Side-chain replacements in a minibinder against an archaeal DUF3368 domain-containing protein

The binder covers a mostly helical surface of an archaeal DUF3368 domain-containing protein, where a stretch rich in charged residues lies beside a patch of leucine, alanine and valine side chains. The binder has 67 residues and three helices.

Target sequence: MKIVKDAMILINLAKITILELSCNYFKNVIIPEEVFNETVIAGKKKGKEDALLIEKLIKNEKIQVKKIKDKNLLNMAHEFNIHGGEAESFVLYKQEKADLLISDDYNLRKKEDLIGVKIIGSLAVLLKLKQNKIIDKMKFISSIDKMREIGWFSNAVLDKLLIEGEKND

Starting binder sequence: SRERRNAEFAERVIGKLFRLYLANGSAAFDAAEEEARRARRVADPETRRVELEILEQILRRLFEPRR

Computed backbone of the complex, before any changes:
């Protein structure tokens, strides 16, 4: 199974402390060079702790950086109004025949069927880790609490996620 | 009460859209658009206004997370 992650999903999973666990669970994680630049290079200049974690995962081969080769796919992404690291993530998905793109990006997820990309977001990642017992109840709750603190999703959505993750407790 | 009805509507819509959102963003977006179309046809103006507001908040939080 081959998995593409975009820049914001790497940062966000690090902030809720499940990035490495996610990379161990969704094996064969690849990212395009633009995502590496956006997370590791830019983040290190700003002193971001998540940048150091992402770099470590790359050095340990938990995440592989790949070059974009297909200019026609890049032009297609631009025609769908997809740009930057998101465009390169789309191209990498198609180029490498990936099985999944992990992204919370509104523009990508809204267009998932149109652009022919299978996408799941951070809520689904966290739930999968809990349901497959990769994380316990305490970790699941603390990760949701971090999401509440950051304010990414409404409390109503996060309460629903909590309920779904506790069904098998 | 109106507050109970509004809470029950919100819970029903979140439940429906949440499972779709986990699995397929396009499907969740399409379902939310369908819910909005149905809400626009609600006869009572106050109920219509509140349901559309609830849908907007759900969509914003599912599809446009704060950065």
């Amino acid at each position: 199974m081959k998995i593409v992650k975009d820049a914001m999903i790497l940062i966000n999973l690090a902030k809720i402390t499940i990035l490495e666990l996610s990379c161990n669970y969704f094996k064969n994680v690849i990212i395009p060079e633009e995502v590496f630049n956006e997370t590791v290079i830019a983040g290190k200049k700003k002193g971001k702790e998540d940048a150091l974690l992402i770099e470590k995962l790359i050095k340990n081969e938990k995440i592989q950086v790949k070059k974009i080769k297909d200019k026609n796919l890049l032009n297609m992404a631009h025609e769908f109004n997809i740009h930057g690291g998101e465009a390169e993530s789309f191209v990498l998905y198609k180029q490498e025949k990936a099985d999944l793109l992990i992204s919370d990006d509104y523009n990508l997820r809204k267009k998932e069927d149109l652009i022919g990309v299978k996408i799941i977001g951070s809520l689904a990642v966290l739930l999968k880790l809990k349901q497959n017992k990769i994380i316990d109840k305490m970790k699941f709750i603390s990760s949701i609490d971090k999401m509440r603190e950051i304010g990414w999703f409404s409390n109503a959505v996060l309460d629903k996620l909590l309920i779904e993750g506790e069904k098998n407790d | 009460s109106r507050e109970r009805r509004n809470a029950e509507f919100a819970e029903r819509v979140i439940g429906k859209l949440f499972r779709l959102y986990l699995a397929n963003g396009s499907a969740a977006f399409d379902a939310a658009e369908e819910e909005a179309r149905r809400a626009r046809r609600v006869a009572d103006p106050e109920t219509r206004r509140v349901e559309l507001e609830i849908l907007e908040q759900i969509l914003r939080r599912l599809f446009e997370p704060r950065r």

All structures are predicted, and all changes in binding are computed from them rather than measured. Each mutant is compared with the parent sequence, meaning the best design up to that point. Residues cited with numbers above 100 belong to the target, and the rest to the binder.

1. Against the target, the G25Q form is predicted to perform worse than the parent sequence. Gly25, at the start of binder helix 2, makes a backbone hydrogen bond to target Glu112. The mutant cannot be placed reliably, but a plausible inference is that this close approach leaves little room for a side chain.

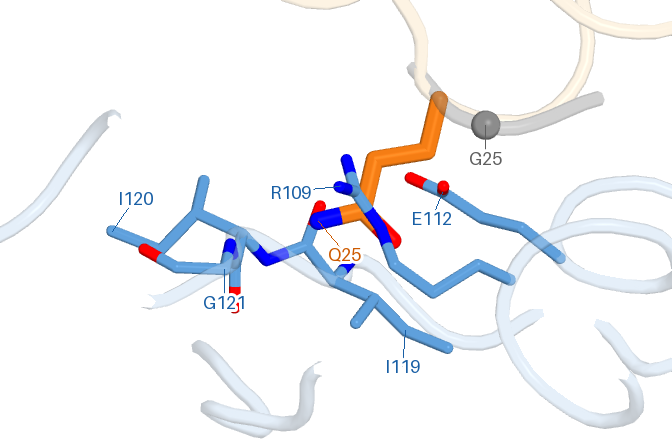
G25Q overlaid on the parent pose near target Arg109, Glu112 and Ile119, with the old residue gray, the new one orange and target residues blue. These views use one predicted model apiece and draw its polar contacts as dashes; the text follows the consensus of the predictions, so the two can differ.

2. Predicted affinity for the L22H mutant goes down sharply. Leu22, in helix 1, rests against target Leu123 and Ala124, and the histidine form has no dependable binding arrangement. A polar ring probably suits this nonpolar patch poorly.

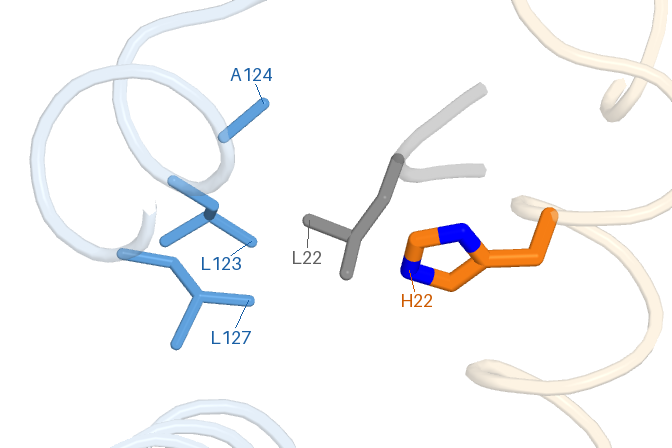
L22H overlaid on the parent pose, with target Leu123, Ala124 and Leu127.

3. S26D with F63V versus the parent sequence gives a large predicted advantage to the parent. Ser26, in helix 2, hydrogen-bonds to the target backbone at Arg109, Lys110, Glu112 and Asp113, while Phe63, in helix 3, lies against Tyr106. The mutant's placement is uncertain. Aspartate may be repelled by nearby acidic groups, or valine may be too small to replace the ring.

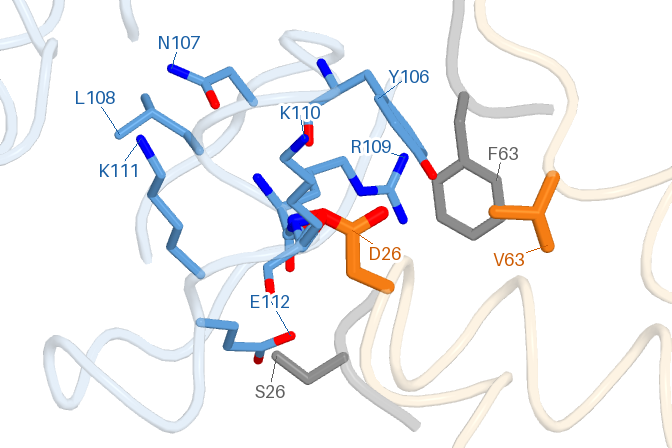
S26D and F63V beside target residues Tyr106 through Glu112.

4. R61A is predicted to bind far more tightly than the parent sequence. Arg61, in helix 3, leans on target Ser154, whereas alanine only grazes Ser154 and Val157. Elsewhere, Ser26 gains a hydrogen bond to the Arg109 backbone, Phe63 meets Lys110 and Pro65 meets Tyr106, while Tyr21 loses a hydrogen bond to Arg109 and Glu64 leaves Tyr106. Removing a long, positive side chain may let the binder settle better. R61A is carried forward.

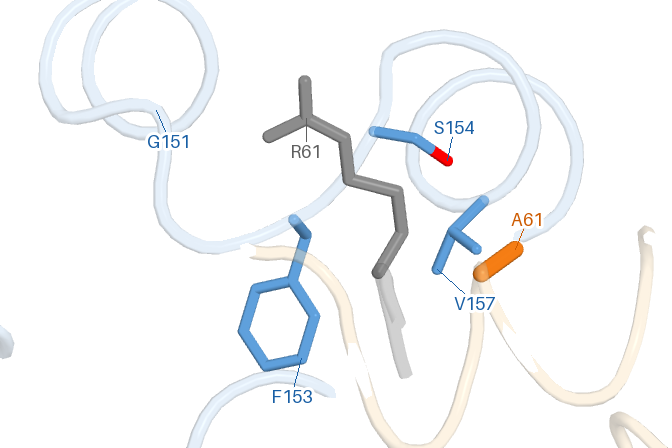
R61A with target Gly151, Phe153, Ser154 and Val157.

5. The form carrying Y21W, G25A and E51R performs worse in the model than the parent sequence. Trp21 keeps the tyrosine's contacts with target Arg109 and Leu123 and adds Phe153. Ala25 retains the bond to Glu112 and touches Arg109, and position 51 has no lasting contact in either form. The added contacts do not explain the decline.

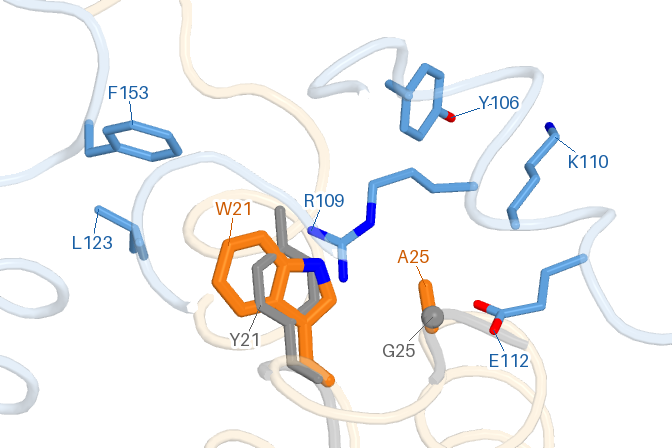
Y21W and G25A with target Arg109, Glu112, Leu123 and Phe153.

6. With L22Y and F63I, predicted affinity falls steeply. In the parent, Leu22 sits against target Leu123 and Ala124, and Phe63 against Lys110; no reliable complex emerges for the mutant. Tyrosine may be too bulky for the leucine site, and branched isoleucine may substitute poorly for a flat ring, but the effects cannot be separated.

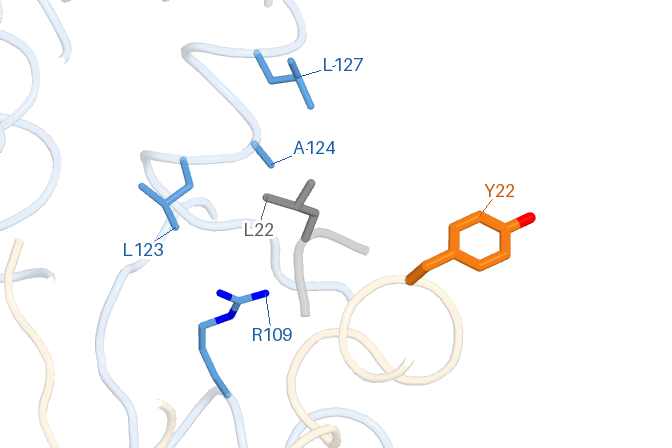
L22Y overlaid on the parent pose, with target Arg109, Leu123, Ala124 and Leu127.

7. E11D, I14L and A23Y versus the parent sequence give a predicted advantage to the mutant. All lie in helix 1. Asp11 preserves the salt bridge to target Lys160, and Leu14 reaches Ala156 as well as Lys160. Tyr23 lies against Ala124, whereas alanine made a backbone hydrogen bond to Lys118. Ser26 loses its added bond to Arg109, and Pro65 leaves Trp152. Broader nonpolar contact may account for the gain, and all three replacements are kept.

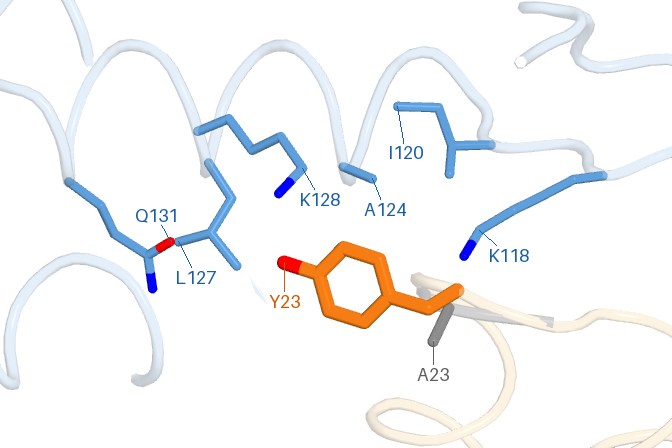
A23Y with target Lys118, Ile120, Ala124 and Leu127.

8. Y23G is probably indistinguishable from the parent sequence in computed binding. Glycine gives up the ring's contact with target Ala124 and recovers the backbone hydrogen bond to Lys118. The exchange appears roughly even, suggesting that the ring is dispensable. The parent retains Tyr23.

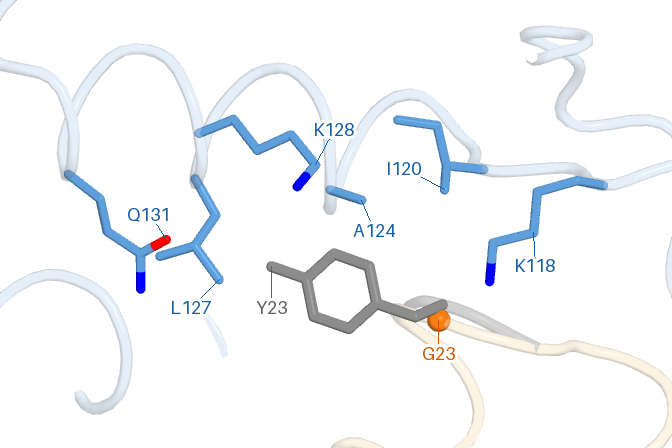
Y23G with target Lys118, Ile120, Ala124 and Leu127.

9. The R19M, L22F and R67M form is predicted to perform far worse than the parent sequence. In the parent, Arg19 forms a salt bridge with target Glu164 near the like-charged Lys167, Leu22 meets Leu123 and Ala124, and Arg67 brushes Trp152. The mutant's contacts are unresolved. Loss of the salt bridge or crowding by Phe22 could each contribute.

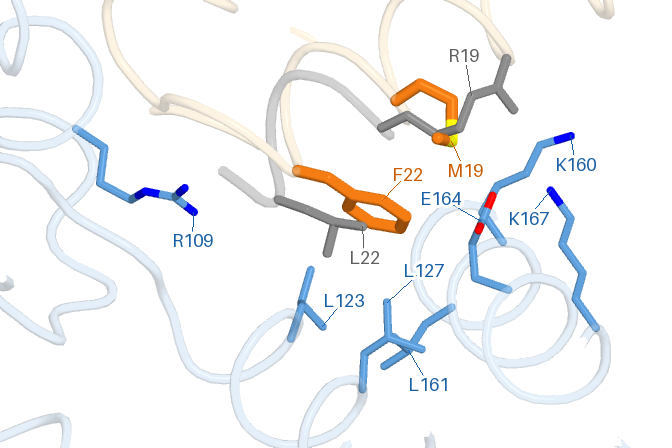
L22F and R19M overlaid on the parent pose, with target Leu123, Leu127, Glu164 and Lys167.

10. Predicted affinity for the L22K and Y23A mutant drops greatly. Both original residues touch target Ala124, with Leu22 also against Leu123, and the mutant finds no trustworthy placement. Because position 23 tolerates glycine, the likelier cause is lysine's charge on a nonpolar patch.

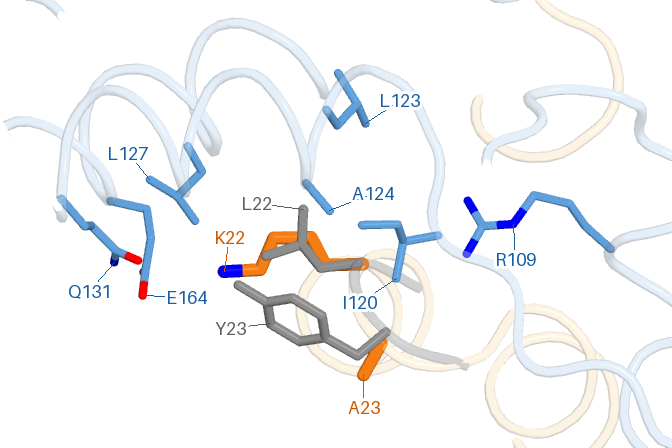
L22K and Y23A with target Ile120, Leu123, Ala124 and Leu127.

11. A61L with F63N versus the parent sequence leaves the parent far ahead in predicted binding. Ala61 lies lightly against target Ser154 and Val157, and Phe63 contacts Lys110; the new contacts cannot be assigned with confidence. Leucine may restore unwelcome bulk, while small, polar asparagine probably cannot replace the aromatic surface.

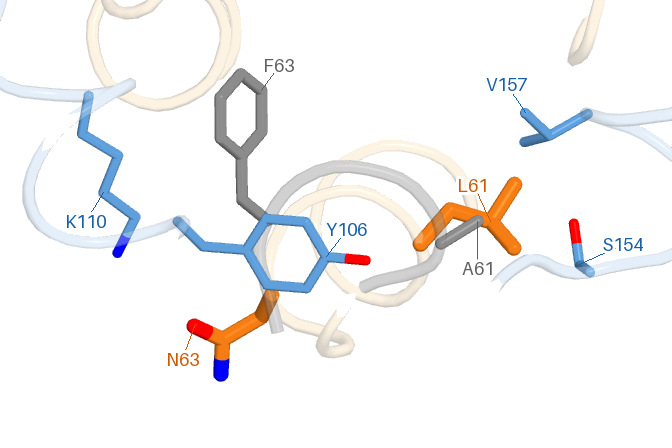
A61L and F63N overlaid on the parent pose, with target Tyr106, Lys110, Ser154 and Val157.

12. G25R with A27S is expected to bind much more loosely than the parent sequence. Arg25 loses glycine's backbone bond to target Glu112 and presses against Tyr106 and the similarly charged Arg109. Ser27 loses alanine's faint contact with Asp113. Binder Asn24 releases Glu112 and Asp113, and Ser26 gains a hydrogen bond to Asp113 but loses its backbone pairing with Arg109. Bulk and repulsion at position 25 plausibly disturb this whole segment.

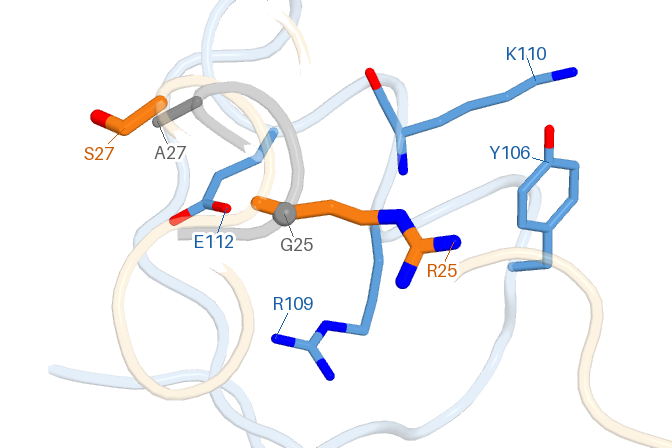
G25R and A27S with target Tyr106, Arg109, Lys110 and Glu112.

13. The Y23A, A61E and F63K form performs far worse in the model than the parent sequence. Ala23 leaves target Ala124 and only skims Lys118 and Ile120, Glu61 makes fuller contact with Ser154 and Val157, and Lys63 meets Tyr106 instead of Lys110. Exchanging a ring for a positive charge near Lys110 may be costly, although the longer side chain at 61 could also matter.

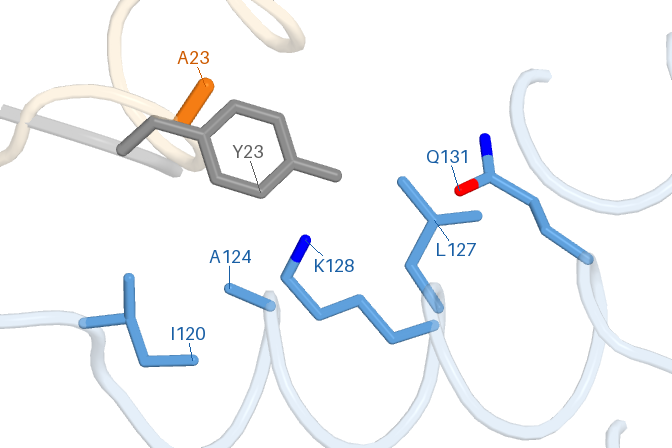
Y23A with target Ile120, Ala124, Leu127, Lys128 and Gln131.

14. Predicted affinity for the P65G mutant stays about the same. Pro65, in the binder's tail, has no persistent contact in this comparison, and glycine just reaches target Trp152. Asn24 loses its hydrogen bond to Asp113 at little apparent cost. The proline seems to contribute little, and the parent stands unchanged.

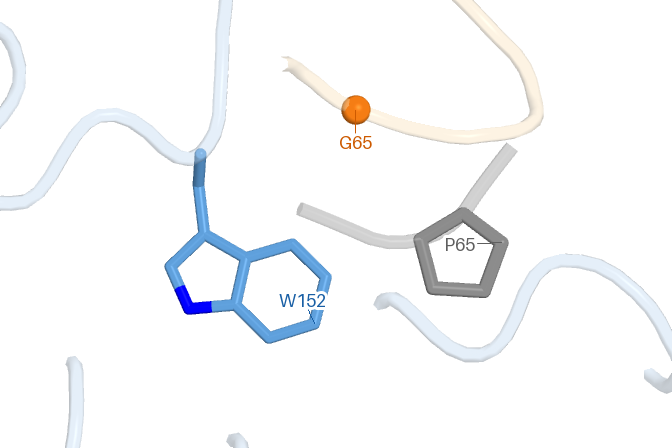
P65G beside target Trp152, with the parent overlaid on the mutant's pose.

15. S26Q with A61D versus the parent sequence gives a predicted advantage to the mutant. Gln26 keeps the backbone pairing with target Arg109 and the bonds to the Glu112 and Asp113 backbone. It bonds to the Leu114 backbone in place of that of Lys110, and lies along Lys110, Lys111 and Asp113. Asp61 hydrogen-bonds to Ser154, which alanine scarcely reached, while Arg19 loses its salt bridge to Glu164. Either new polar side chain could supply the gain, and both are carried forward.

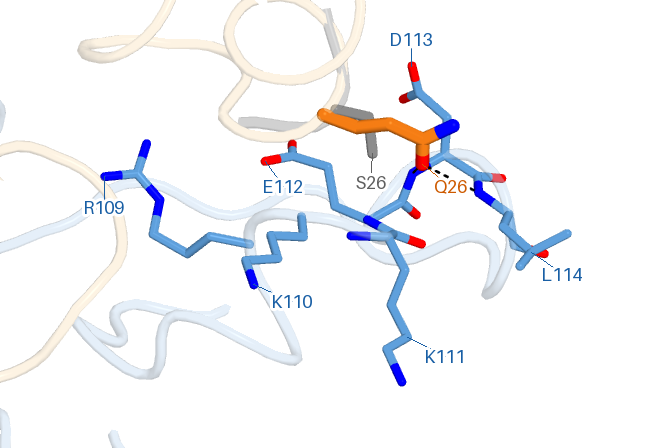
S26Q with target residues Arg109 through Leu114.

16. The mutant with F18L, Q26S and T47S is modelled as probably looser than the parent sequence. Phe18, in helix 1, spans target Val157, Lys160 and Leu161, whereas leucine reaches only Lys160. Ser26 returns to its earlier contacts, and position 47 has no stable contact either way. Leu14 gains Val157, but Pro65 leaves Tyr106 and Arg66 leaves Phe153. Reduced coverage at 18, 26 or both may explain the decline.

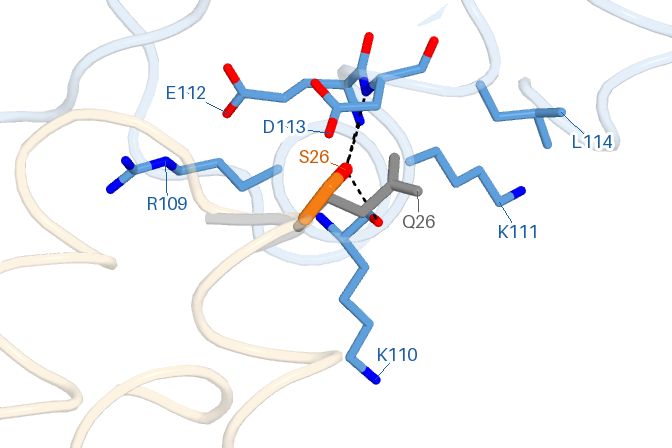
Q26S with target residues Arg109 through Leu114.

17. The F18D, Q26Y and R66Y form is predicted to perform far worse than the parent sequence. It alters the Phe18 contact with target Val157, Lys160 and Leu161, the Gln26 hydrogen bonds, and Arg66, which runs along the target loop from Gly151 to Ser154. No convincing bound arrangement results. A carboxylate facing nonpolar residues is a likely liability, though either tyrosine may add to it.

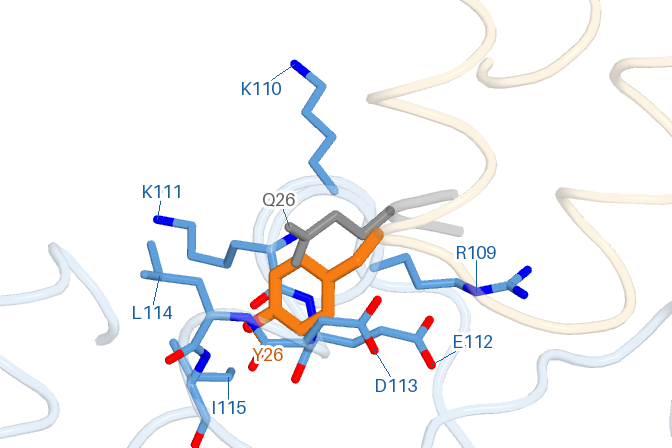
Q26Y overlaid on the parent pose, with target residues Arg109 through Ile115.

The best design overall is mutant 15, which differs from the start by E11D, I14L, A23Y, S26Q and R61D. Its interface is modelled with confidence, and its predicted binding is far better than that of the starting sequence.

Final binder sequence: SRERRNAEFADRVLGKLFRLYLYNGQAAFDAAEEEARRARRVADPETRRVELEILEQILRDLFEPRR

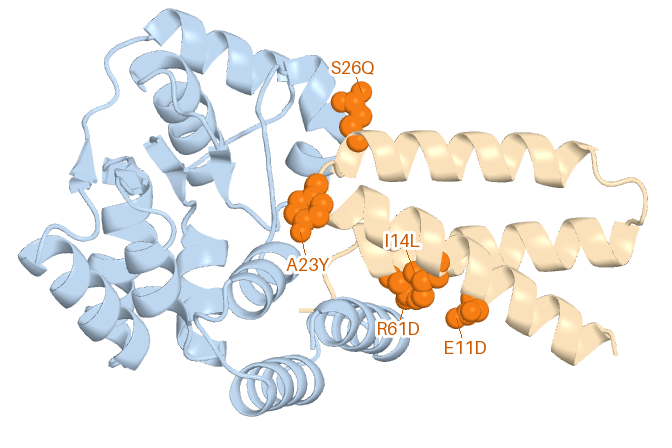
The final complex, with the target pale blue, the binder pale orange and side chains that differ from the start as orange spheres.

The predictions favor a nonpolar face on binder helix 1, with Phe18 across target Val157, Lys160 and Leu161, and Leu22 against Leu123 and Ala124. Tyr21, Leu14 and an acidic residue at 11, paired with Lys160, extend that face. Every aromatic or charged replacement tried at 22 accompanies a large predicted loss, although only histidine is tested alone. At the start of helix 2, the predictions favor glycine at 25 and a neutral hydrogen-bonding residue at 26, glutamine in the best design, facing the target backbone from Arg109 to Leu114.

In helix 3, they favor a short side chain at 61, alanine or aspartate, beside target Ser154. They also favor phenylalanine at 63, though that evidence comes entirely from combined replacements. Positions 23 and 65 tolerate glycine. The changes they argue against are adding a side chain at 25, restoring arginine at 61, and giving up the nonpolar fit at 18, 22 or 63.